Tuning a minibinder against UPF0102 protein H3C38_18160

We start with a helical minibinder of 85 residues, whose first two helices lie against a helix of the target, UPF0102 protein H3C38_18160 from Rhodospirillales. All the structures and binding effects here are computed, not measured in a laboratory.

The target sequence: MTAAARRRAERRGRWSETLCVWSLRLRGWRILARDFASGRGTGAGQVDIIAARWGVLAVIEVKARDTAADALAALSGRQRRRLLRGAEAFLRHRPDLAAHDLRFDLMLVTPGRWPIHVVDAWRDGG

The starting binder: EEMTEEEIIKENAKEFIELFEKAEDPEEFLRKVGIIAKAVAKQLPKKFVKKLIKKIAKESPKAAKVFEKAYAKAVEELEAEEEEQ

A model of the two together, with the target as the first chain:
């Protein structure tokens, strides 16, 4: 991979997240964290976006997929567990948010299109 | 915690200005601004978008001109699409 191609890929990643954050803020979501890392070292439990609105704490994964079904299929059980651990670590840093309803959402990003927010995309079995 | 209209405008304006200032590829940046402009033209009242542009202009007149131009083009395109349907 060339240096120019790597820089372009990095800019695309920042842009995708920026579009998601713009979309969320425009709908009243307060962005609490971006690229939150819960673990030490390997990035286990990393969360793309954590946002709050009307008593909901949404943990949001950004996926480059056209449909929610494809994005969910790409989201392994291991990754879901890592996201749950990331949410728990975030709440340890922010116990004031413990009363919020924890929810796991997806945001679908495709080139040339506005992000699609998939609310309550998956749940921990409980 | 939900954001107020004023907070939404402030934070999105700040982020747009930072992206404008950090842009390394002007052509790619302009294409991506077009995506934002089209989305806000479709989804938000013109009064809200004008407030956002005004907020951007207070700190970066150049960034505001870029956004405003993209927004005007998006509005024109949406009006043309409605006539063709």
């Amino acid at each position: 991979m060339t240096a120019a191609a790597r820089r372009r890929a990095e800019r695309r990643g920042r842009w995708s997240e920026t579009l998601c954050v713009w979309s969320l803020r425009l709908r009243g979501w307060r962005i609490l964290a971006r690229d939150f890392a819960s673990g030490r070292g390997t990035g286990a439990g990393q969360v793309d976006i954590i946002a709050a609105r009307w008593g909901v704490l949404a943990v949001i994964e950004v996926k480059a997929r056209d449909t929610a079904a494809d994005a969910l299929a790409a989201l392994s059980g291991r990754q879901r567990r890592r996201l749950l651990r990331g949410a728990e670590a975030f709440l340890r840093h922010r116990p004031d948010l413990a009363a919020h309803d924890l929810r796991f959402d997806l945001m679908l990003v495709t080139p040339g299109r506005w992000p699609i927010h998939v609310v309550d995309a998956w749940r921990d079995g409980g | 915690e939900e954001m107020t209209e004023e907070e939404i405008i402030k934070e999105n304006a700040k982020e747009f200005i930072e992206l404008f200032e950090k842009a390394e590829d002007p052509e790619e940046f302009l294409r991506k601004v077009g995506i934002i402009a089209k989305a806000v033209a479709k989804q938000l009242p013109k009064k809200f978008v004008k407030k956002l542009i005004k907020k951007i202009a207070k700190e970066s007149p150049k960034a505001a001109k870029v956004f405003e131009k993209a927004y005007a083009k998006a509005v024109e395109e949406l009006e043309a699409e409605e006539e063709e349907q």

The target helix presents W15, L19, W22 and L26, and the binder meets them with largely hydrophobic side chains, while its second helix also rests on target W114. Binder glutamates pair with target R11, R25, R30 and R34, and the binder's N-terminal loop reaches target G28 and W54. Each trial is compared with the best design so far, which we call the parent.

Our first trial is E2D+M3E+N12F+L52W. Binder E2 hydrogen bonds to target R30 and W54, M3 lies against R25, W29 and R30, N12 touches W22 and R25, and L52 touches W22. With these substitutions, predicted binding weakens sharply. No reliable placement emerges. Crowding around target W22 is plausible, but we cannot single out a cause.

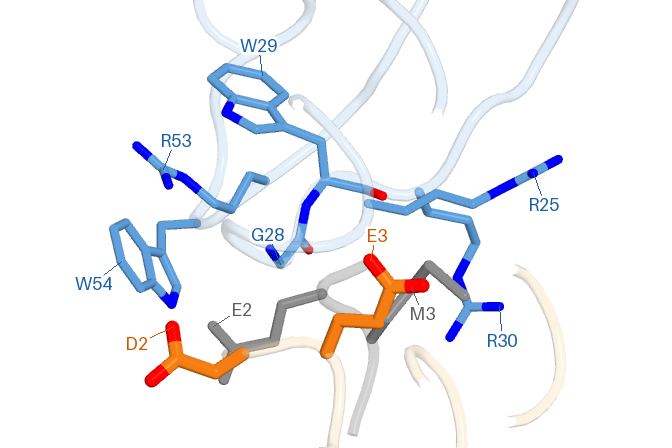
M3E and E2D overlaid on the parent's pose near target R25, R30 and W54, with old side chains gray, new ones orange and target residues blue. Each close-up shows one of several predicted models, with close polar atoms joined by dashes; the text counts only contacts that most of the models share.

Next comes N12L+K22E+K32S+I35L. Besides N12, this alters binder K32, which rests on target W15, I35, which meets G112 and W114, and K22, which has no lasting contact. It would seem that these changes leave predicted affinity far lower. The binding position is again uncertain, and both failed variants alter N12.

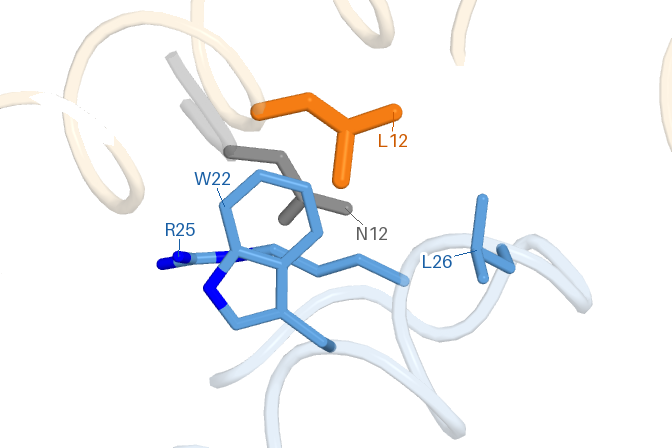
N12L beside target W22, R25 and L26.

Now take N12Y alone, replacing the small amide beside target W22 and R25. Carrying it, the binder is predicted to bind far worse than the parent. It has no dependable pose, so one substitution here is enough to unsettle the complex. The site probably lacks room for a ring.

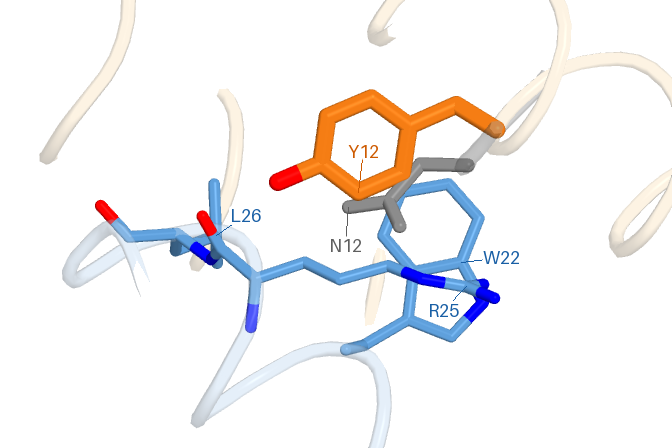
N12Y with target W22, R25 and L26.

In E11F+N12P+V40L+F67W, N12 changes along with binder E11, which lies against target R25, V40, which grazes W22 and L26, and F67, which touches W22. With this set, modelled binding drops steeply. The binder finds no convincing position. Proline may disturb the first helix, though the other substitutions could also contribute.

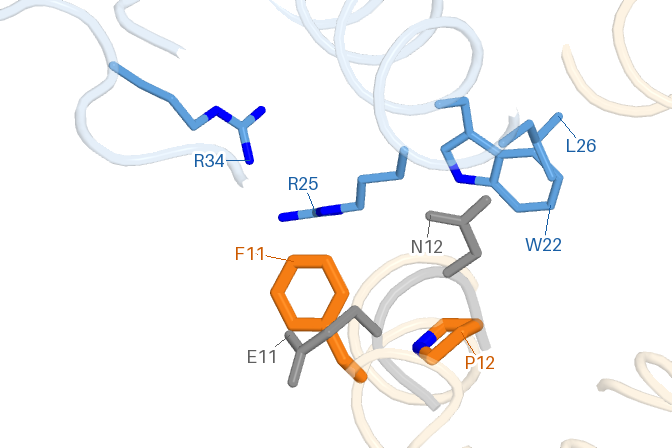
E11F and N12P overlaid on the parent's pose, near target W22, R25, L26 and R34.

We turn to I8F+I17P+L19N+A72E. Binder I8 sits on target R25 and L26, and binder L19 on W15 and T18, while I17 and A72 make no regular contact. It would seem that the combination leaves predicted affinity higher, and it becomes the parent. F8 keeps the old partners and reaches target W22, N19 retains only W15, and binder E11 gains a salt bridge to R25. The larger ring may fill the space better, but this trial cannot assign credit.

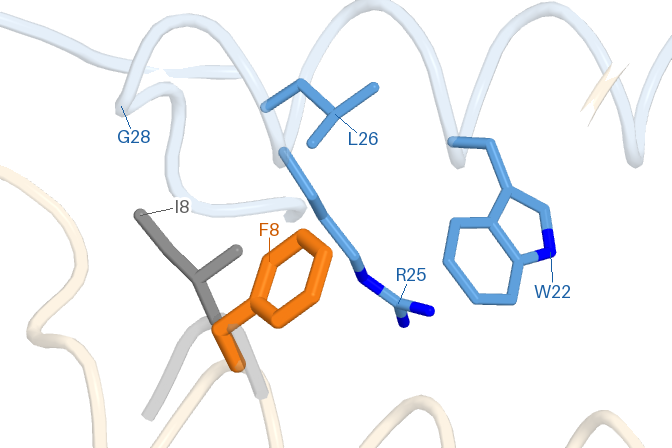
I8F among target W22, R25, L26 and G28.

F8I puts isoleucine back where the ring spans target W22, R25 and L26. Carrying this reversal, the binder is expected to bind far worse than the parent. I8 holds only R25, and binder F67 also loses W22. So the phenylalanine matters in this background, probably because it connects the target's hydrophobic side chains.

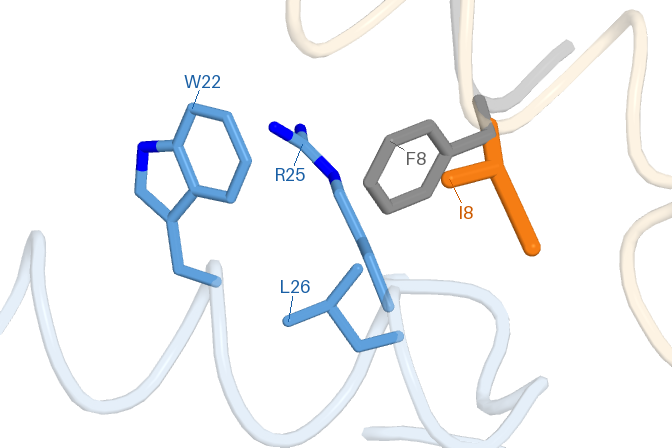
F8I next to target W22, R25 and L26.

N12S shortens a binder residue that, in this parent, touches target W22 and hydrogen bonds to R25. With serine, predicted binding weakens. The W22 contact survives, but the hydrogen bond goes. Asparagine appears to combine a modest size with enough polar reach, which would account for both larger and smaller replacements faring poorly.

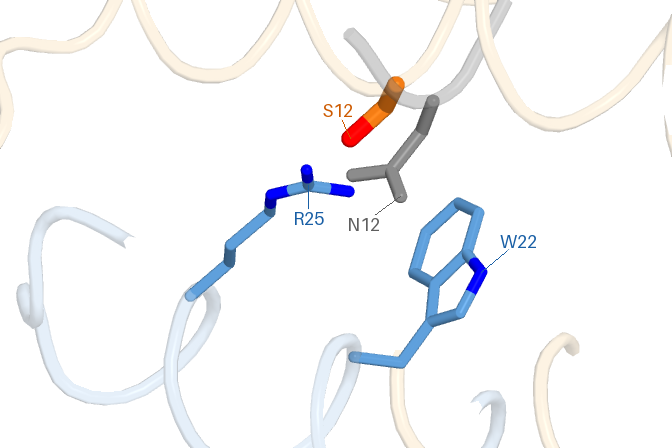
N12S facing target W22 and R25.

L44K changes a binder loop residue resting on target L26. It would seem that lysine leaves computed affinity higher, so we carry it forward. K44 still touches L26, as its long hydrocarbon stem allows, and binder E1 gains a hydrogen bond to the backbone of target G55. That bond also appeared with N12S, so the contacts do not really explain the gain.

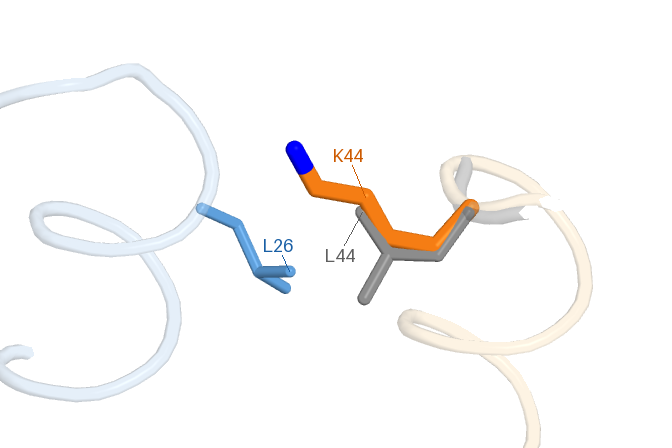
L44K alongside target L26.

E1Q neutralizes the binder's first side chain. E1 lies against target A52, R53 and H100, and hydrogen bonds with R30, W54, G55 and H100. Carrying E1Q, the binder is predicted to bind much like the parent, which we keep. Q1 makes only a backbone hydrogen bond with W54, suggesting that this terminal network contributes little.

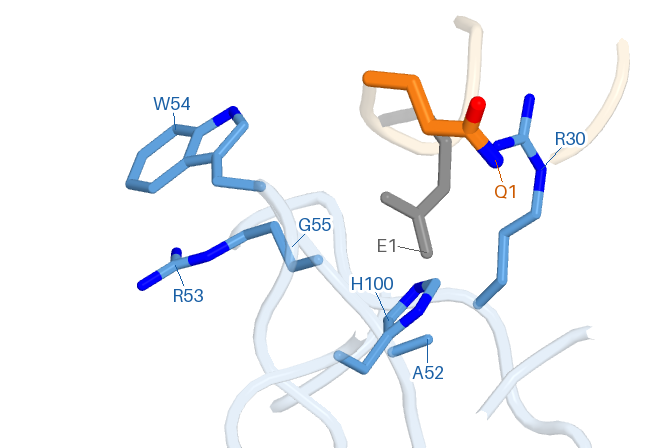
E1Q near target R30, W54, G55 and H100.

Consider K10E+N12A+E28Q+V40M. Binder K10 has no stable partner, N12 meets target W22 and R25, E28 forms a salt bridge with R11, and V40 touches W22 and L26. With these substitutions, predicted binding falls a long way. A12 loses the R25 hydrogen bond, Q28 loses R11, and M40 keeps only L26. Any of these losses might contribute.

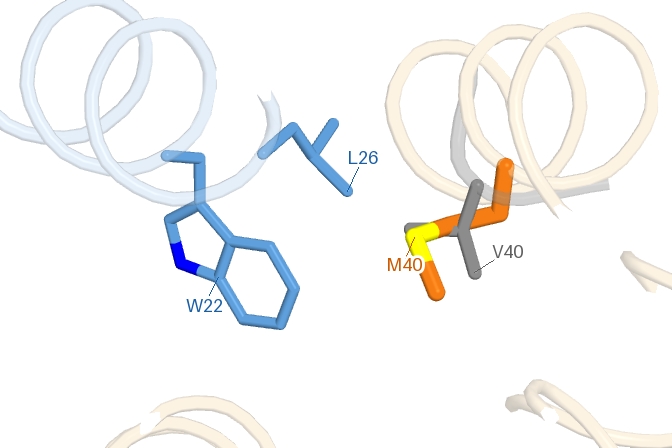
V40M beside target W22 and L26.

The next trial is E7Q+V33T+A39S+F67L. Binder E7 pairs with target R30, A39 rests on W114, F67 touches W22, and V33 makes no consistent contact. It would seem that this group leaves modelled affinity much lower. No trustworthy pose results. Removing a charge, adding hydroxyls at hydrophobic positions and losing a ring are all possible causes.

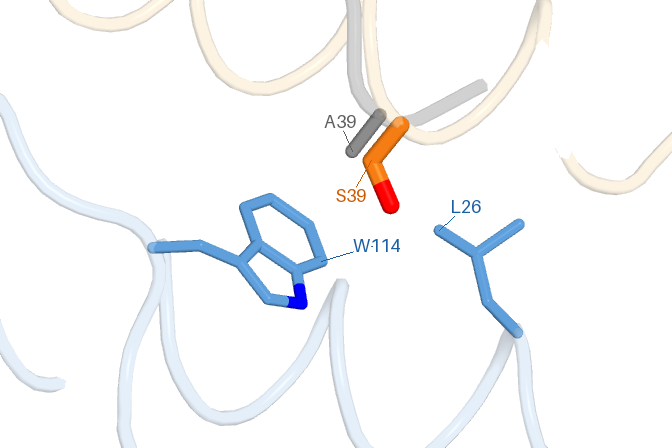
A39S with target L26 and W114.

Now we try E2L+E7L+F16Y+K44L. Binder E2 lies against target G28 and W54, E7 pairs with R30, F16 brushes W22, and K44 touches L26. Carrying this set, the binder is expected to bind far worse than the parent. Its placement is unresolved. Leucine cannot preserve the R30 salt bridge, and K44L undoes an earlier gain, but neither effect is isolated.

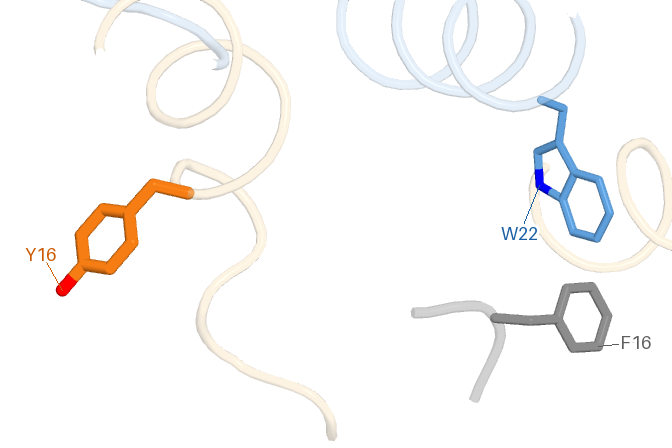
F16Y overlaid on the parent's pose near target W22.

E28R reverses the charge of the binder residue paired with target R11. With arginine here, predicted binding weakens greatly. R28 finds no lasting partner, and binder E11 also loses its salt bridge to target R25. Glutamine lost the R11 contact too, so this site likely wants a negative charge, and arginine may add repulsion.

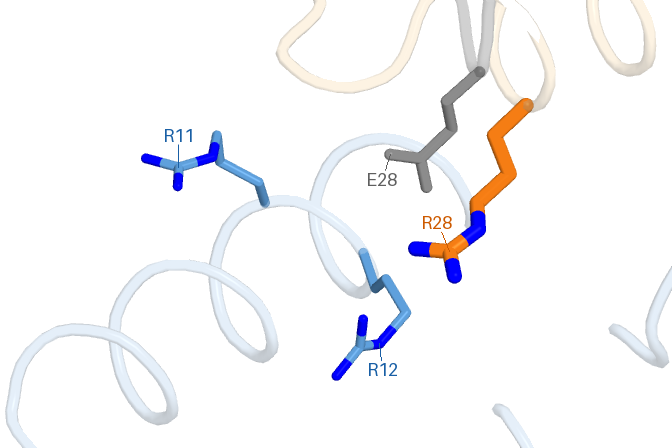
E28R near target R11 and R12.

K32Y replaces a binder lysine that lies along target W15. It would seem that tyrosine leaves predicted affinity higher, and this is our new parent. Y32 keeps W15 and adds target L19. A broad aromatic ring probably covers that hydrophobic surface better than a flexible, charged chain.

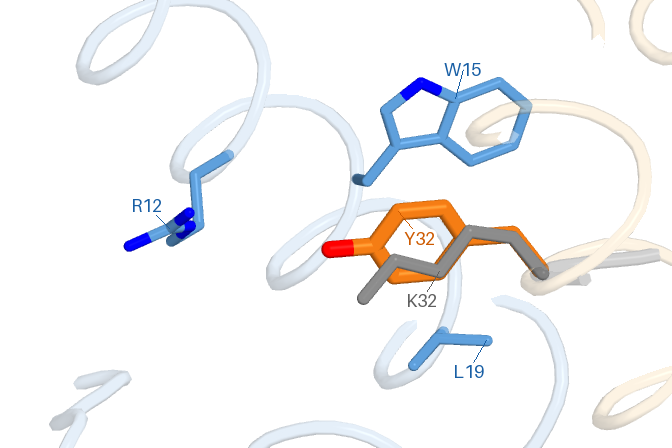
K32Y with target R12, W15 and L19.

I35V trims a binder side chain touching target L19, G112 and W114. Carrying valine, the binder is modelled to bind about as well as the parent, which stays. V35 gives up L19 but keeps G112 and W114. The lost contact seems dispensable, perhaps because binder Y32 and I36 also cover it.

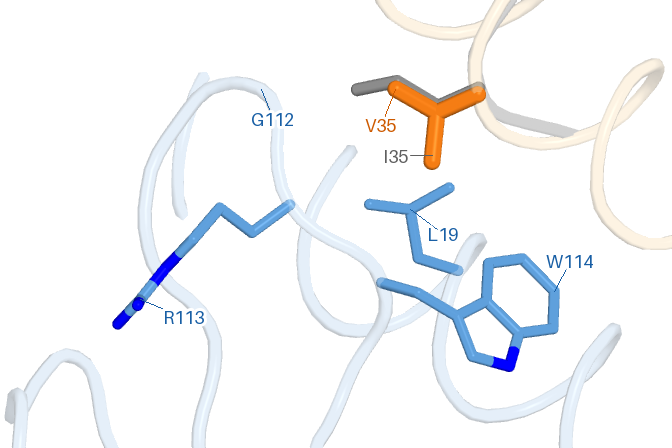
I35V among target L19, G112, R113 and W114.

Next is M3K+E7M+F8Y+E24D. Binder M3 meets target R25, G28 and R30, E7 pairs with R30, F8 spans W22, R25 and L26, and E24 pairs with R11. With these changes, computed binding is much weaker. K3 and M7 lose their hold, and Y8 trades its old partners for G28, hydrogen bonding to that backbone. D24 retains its salt bridge, so the trouble probably lies among the other substitutions.

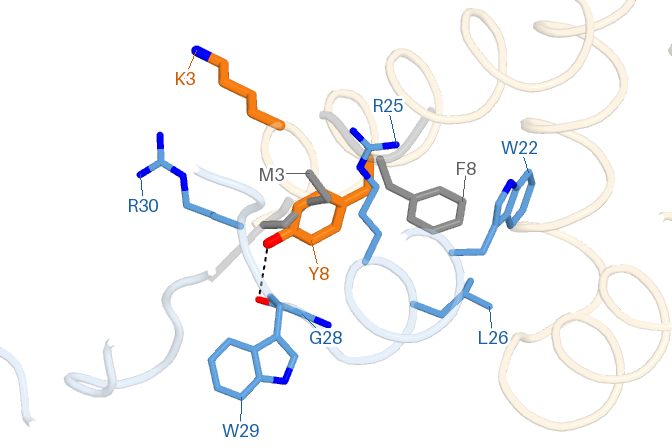
F8Y and M3K near target W22, R25, L26, G28 and R30.

Then we have E1D+F8W+E15F+Y32F. Binder E1 meets target A52, G55 and H100, F8 covers W22, R25 and L26, E15 forms salt bridges with R25 and R34, and Y32 covers W15 and L19. It would seem that this set leaves predicted affinity far lower. D1 still reaches H100, W8 and F32 keep their partners, and F15 settles against W15, T18 and W22. However, the E15 salt bridges vanish, as does the one from binder E11. The added hydrophobic contact may not repay those losses, though no substitution is isolated.

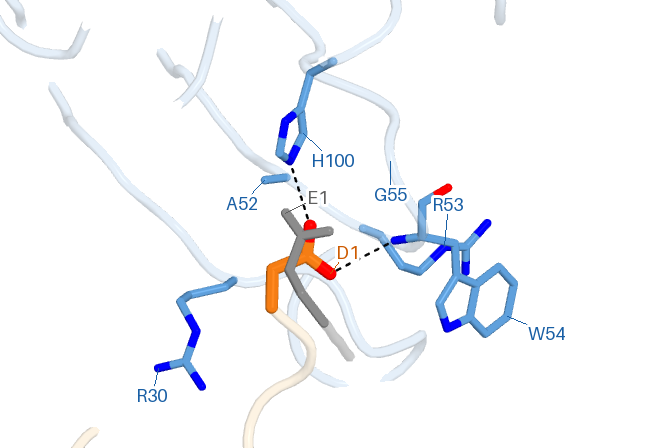
E1D near target R30, A52, R53, W54 and H100.

F16Y, this time alone, adds a hydroxyl to a binder ring touching target W22. Carrying it, the binder is predicted to bind far worse than the parent. No credible pose remains. The hydroxyl may be crowded or buried without a partner, and it could have been enough to spoil the earlier combination containing it.

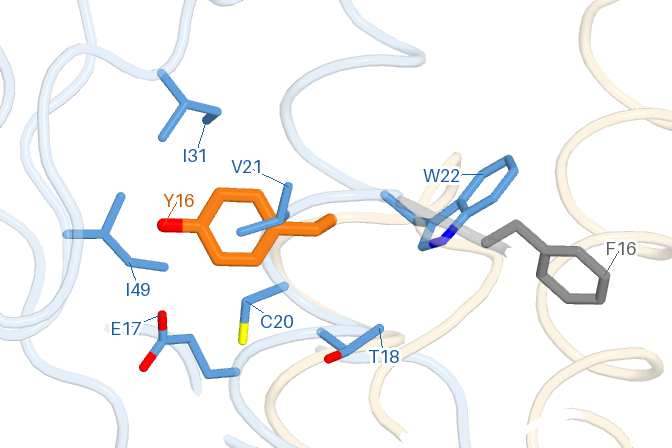
F16Y overlaid on the parent's pose, with target residues including T18, V21 and W22.

We revisit E1Q in the current parent, where E1 contacts target A52, G55 and H100. With glutamine, predicted binding holds steady, and the parent is retained. Q1 again makes just a backbone hydrogen bond with target W54, while binder E2 gains a hydrogen bond to that residue. The terminus seems able to rearrange at little cost.

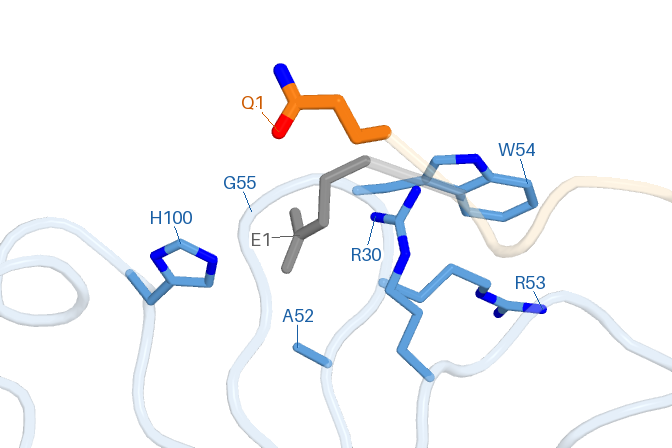
E1Q with target A52, W54, G55 and H100.

The best design overall carries I8F+I17P+L19N+A72E, together with L44K and K32Y. It has a confidently modelled interface and is predicted to bind far better than the starting design.

Its sequence: EEMTEEEFIKENAKEFPENFEKAEDPEEFLRYVGIIAKAVAKQKPKKFVKKLIKKIAKESPKAAKVFEKAYEKAVEELEAEEEEQ

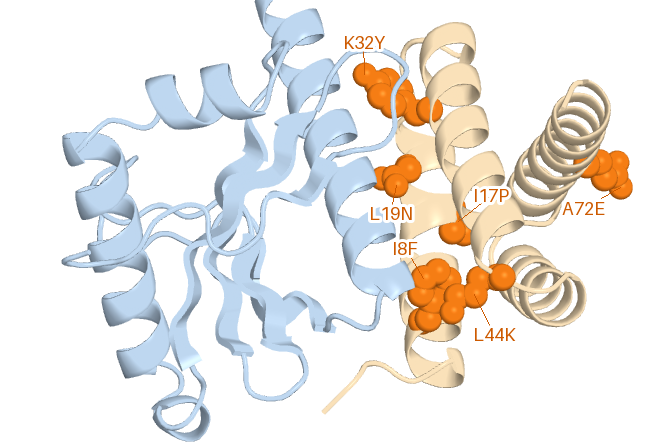
The final complex, with the target pale blue, the binder pale orange and the side chains that differ from the start as orange spheres.

So what does this target want? The predictions favor close hydrophobic cover along its W15, L19, W22 and L26. On the binder, that means phenylalanine at 8 and 16, and tyrosine at 32. Position 12 does best with asparagine, which fits beside target W22 while hydrogen bonding to R25. Lysine is preferred to leucine at binder position 44, for unclear reasons.

Around that surface, the predictions favor acidic binder residues facing the target's arginines. The clearest case is E28 opposite R11. Binder E7, E11 and E15 also look worth keeping for R30, R25 and R34, though they were changed only in combinations. There is some freedom at binder position 1, which accepts glutamine, and at 35, which accepts valine. The changes to avoid, on these predictions, are isoleucine at 8, a bulky or shortened side chain at 12, a hydroxyl on the ring at 16, and a positive charge at 28.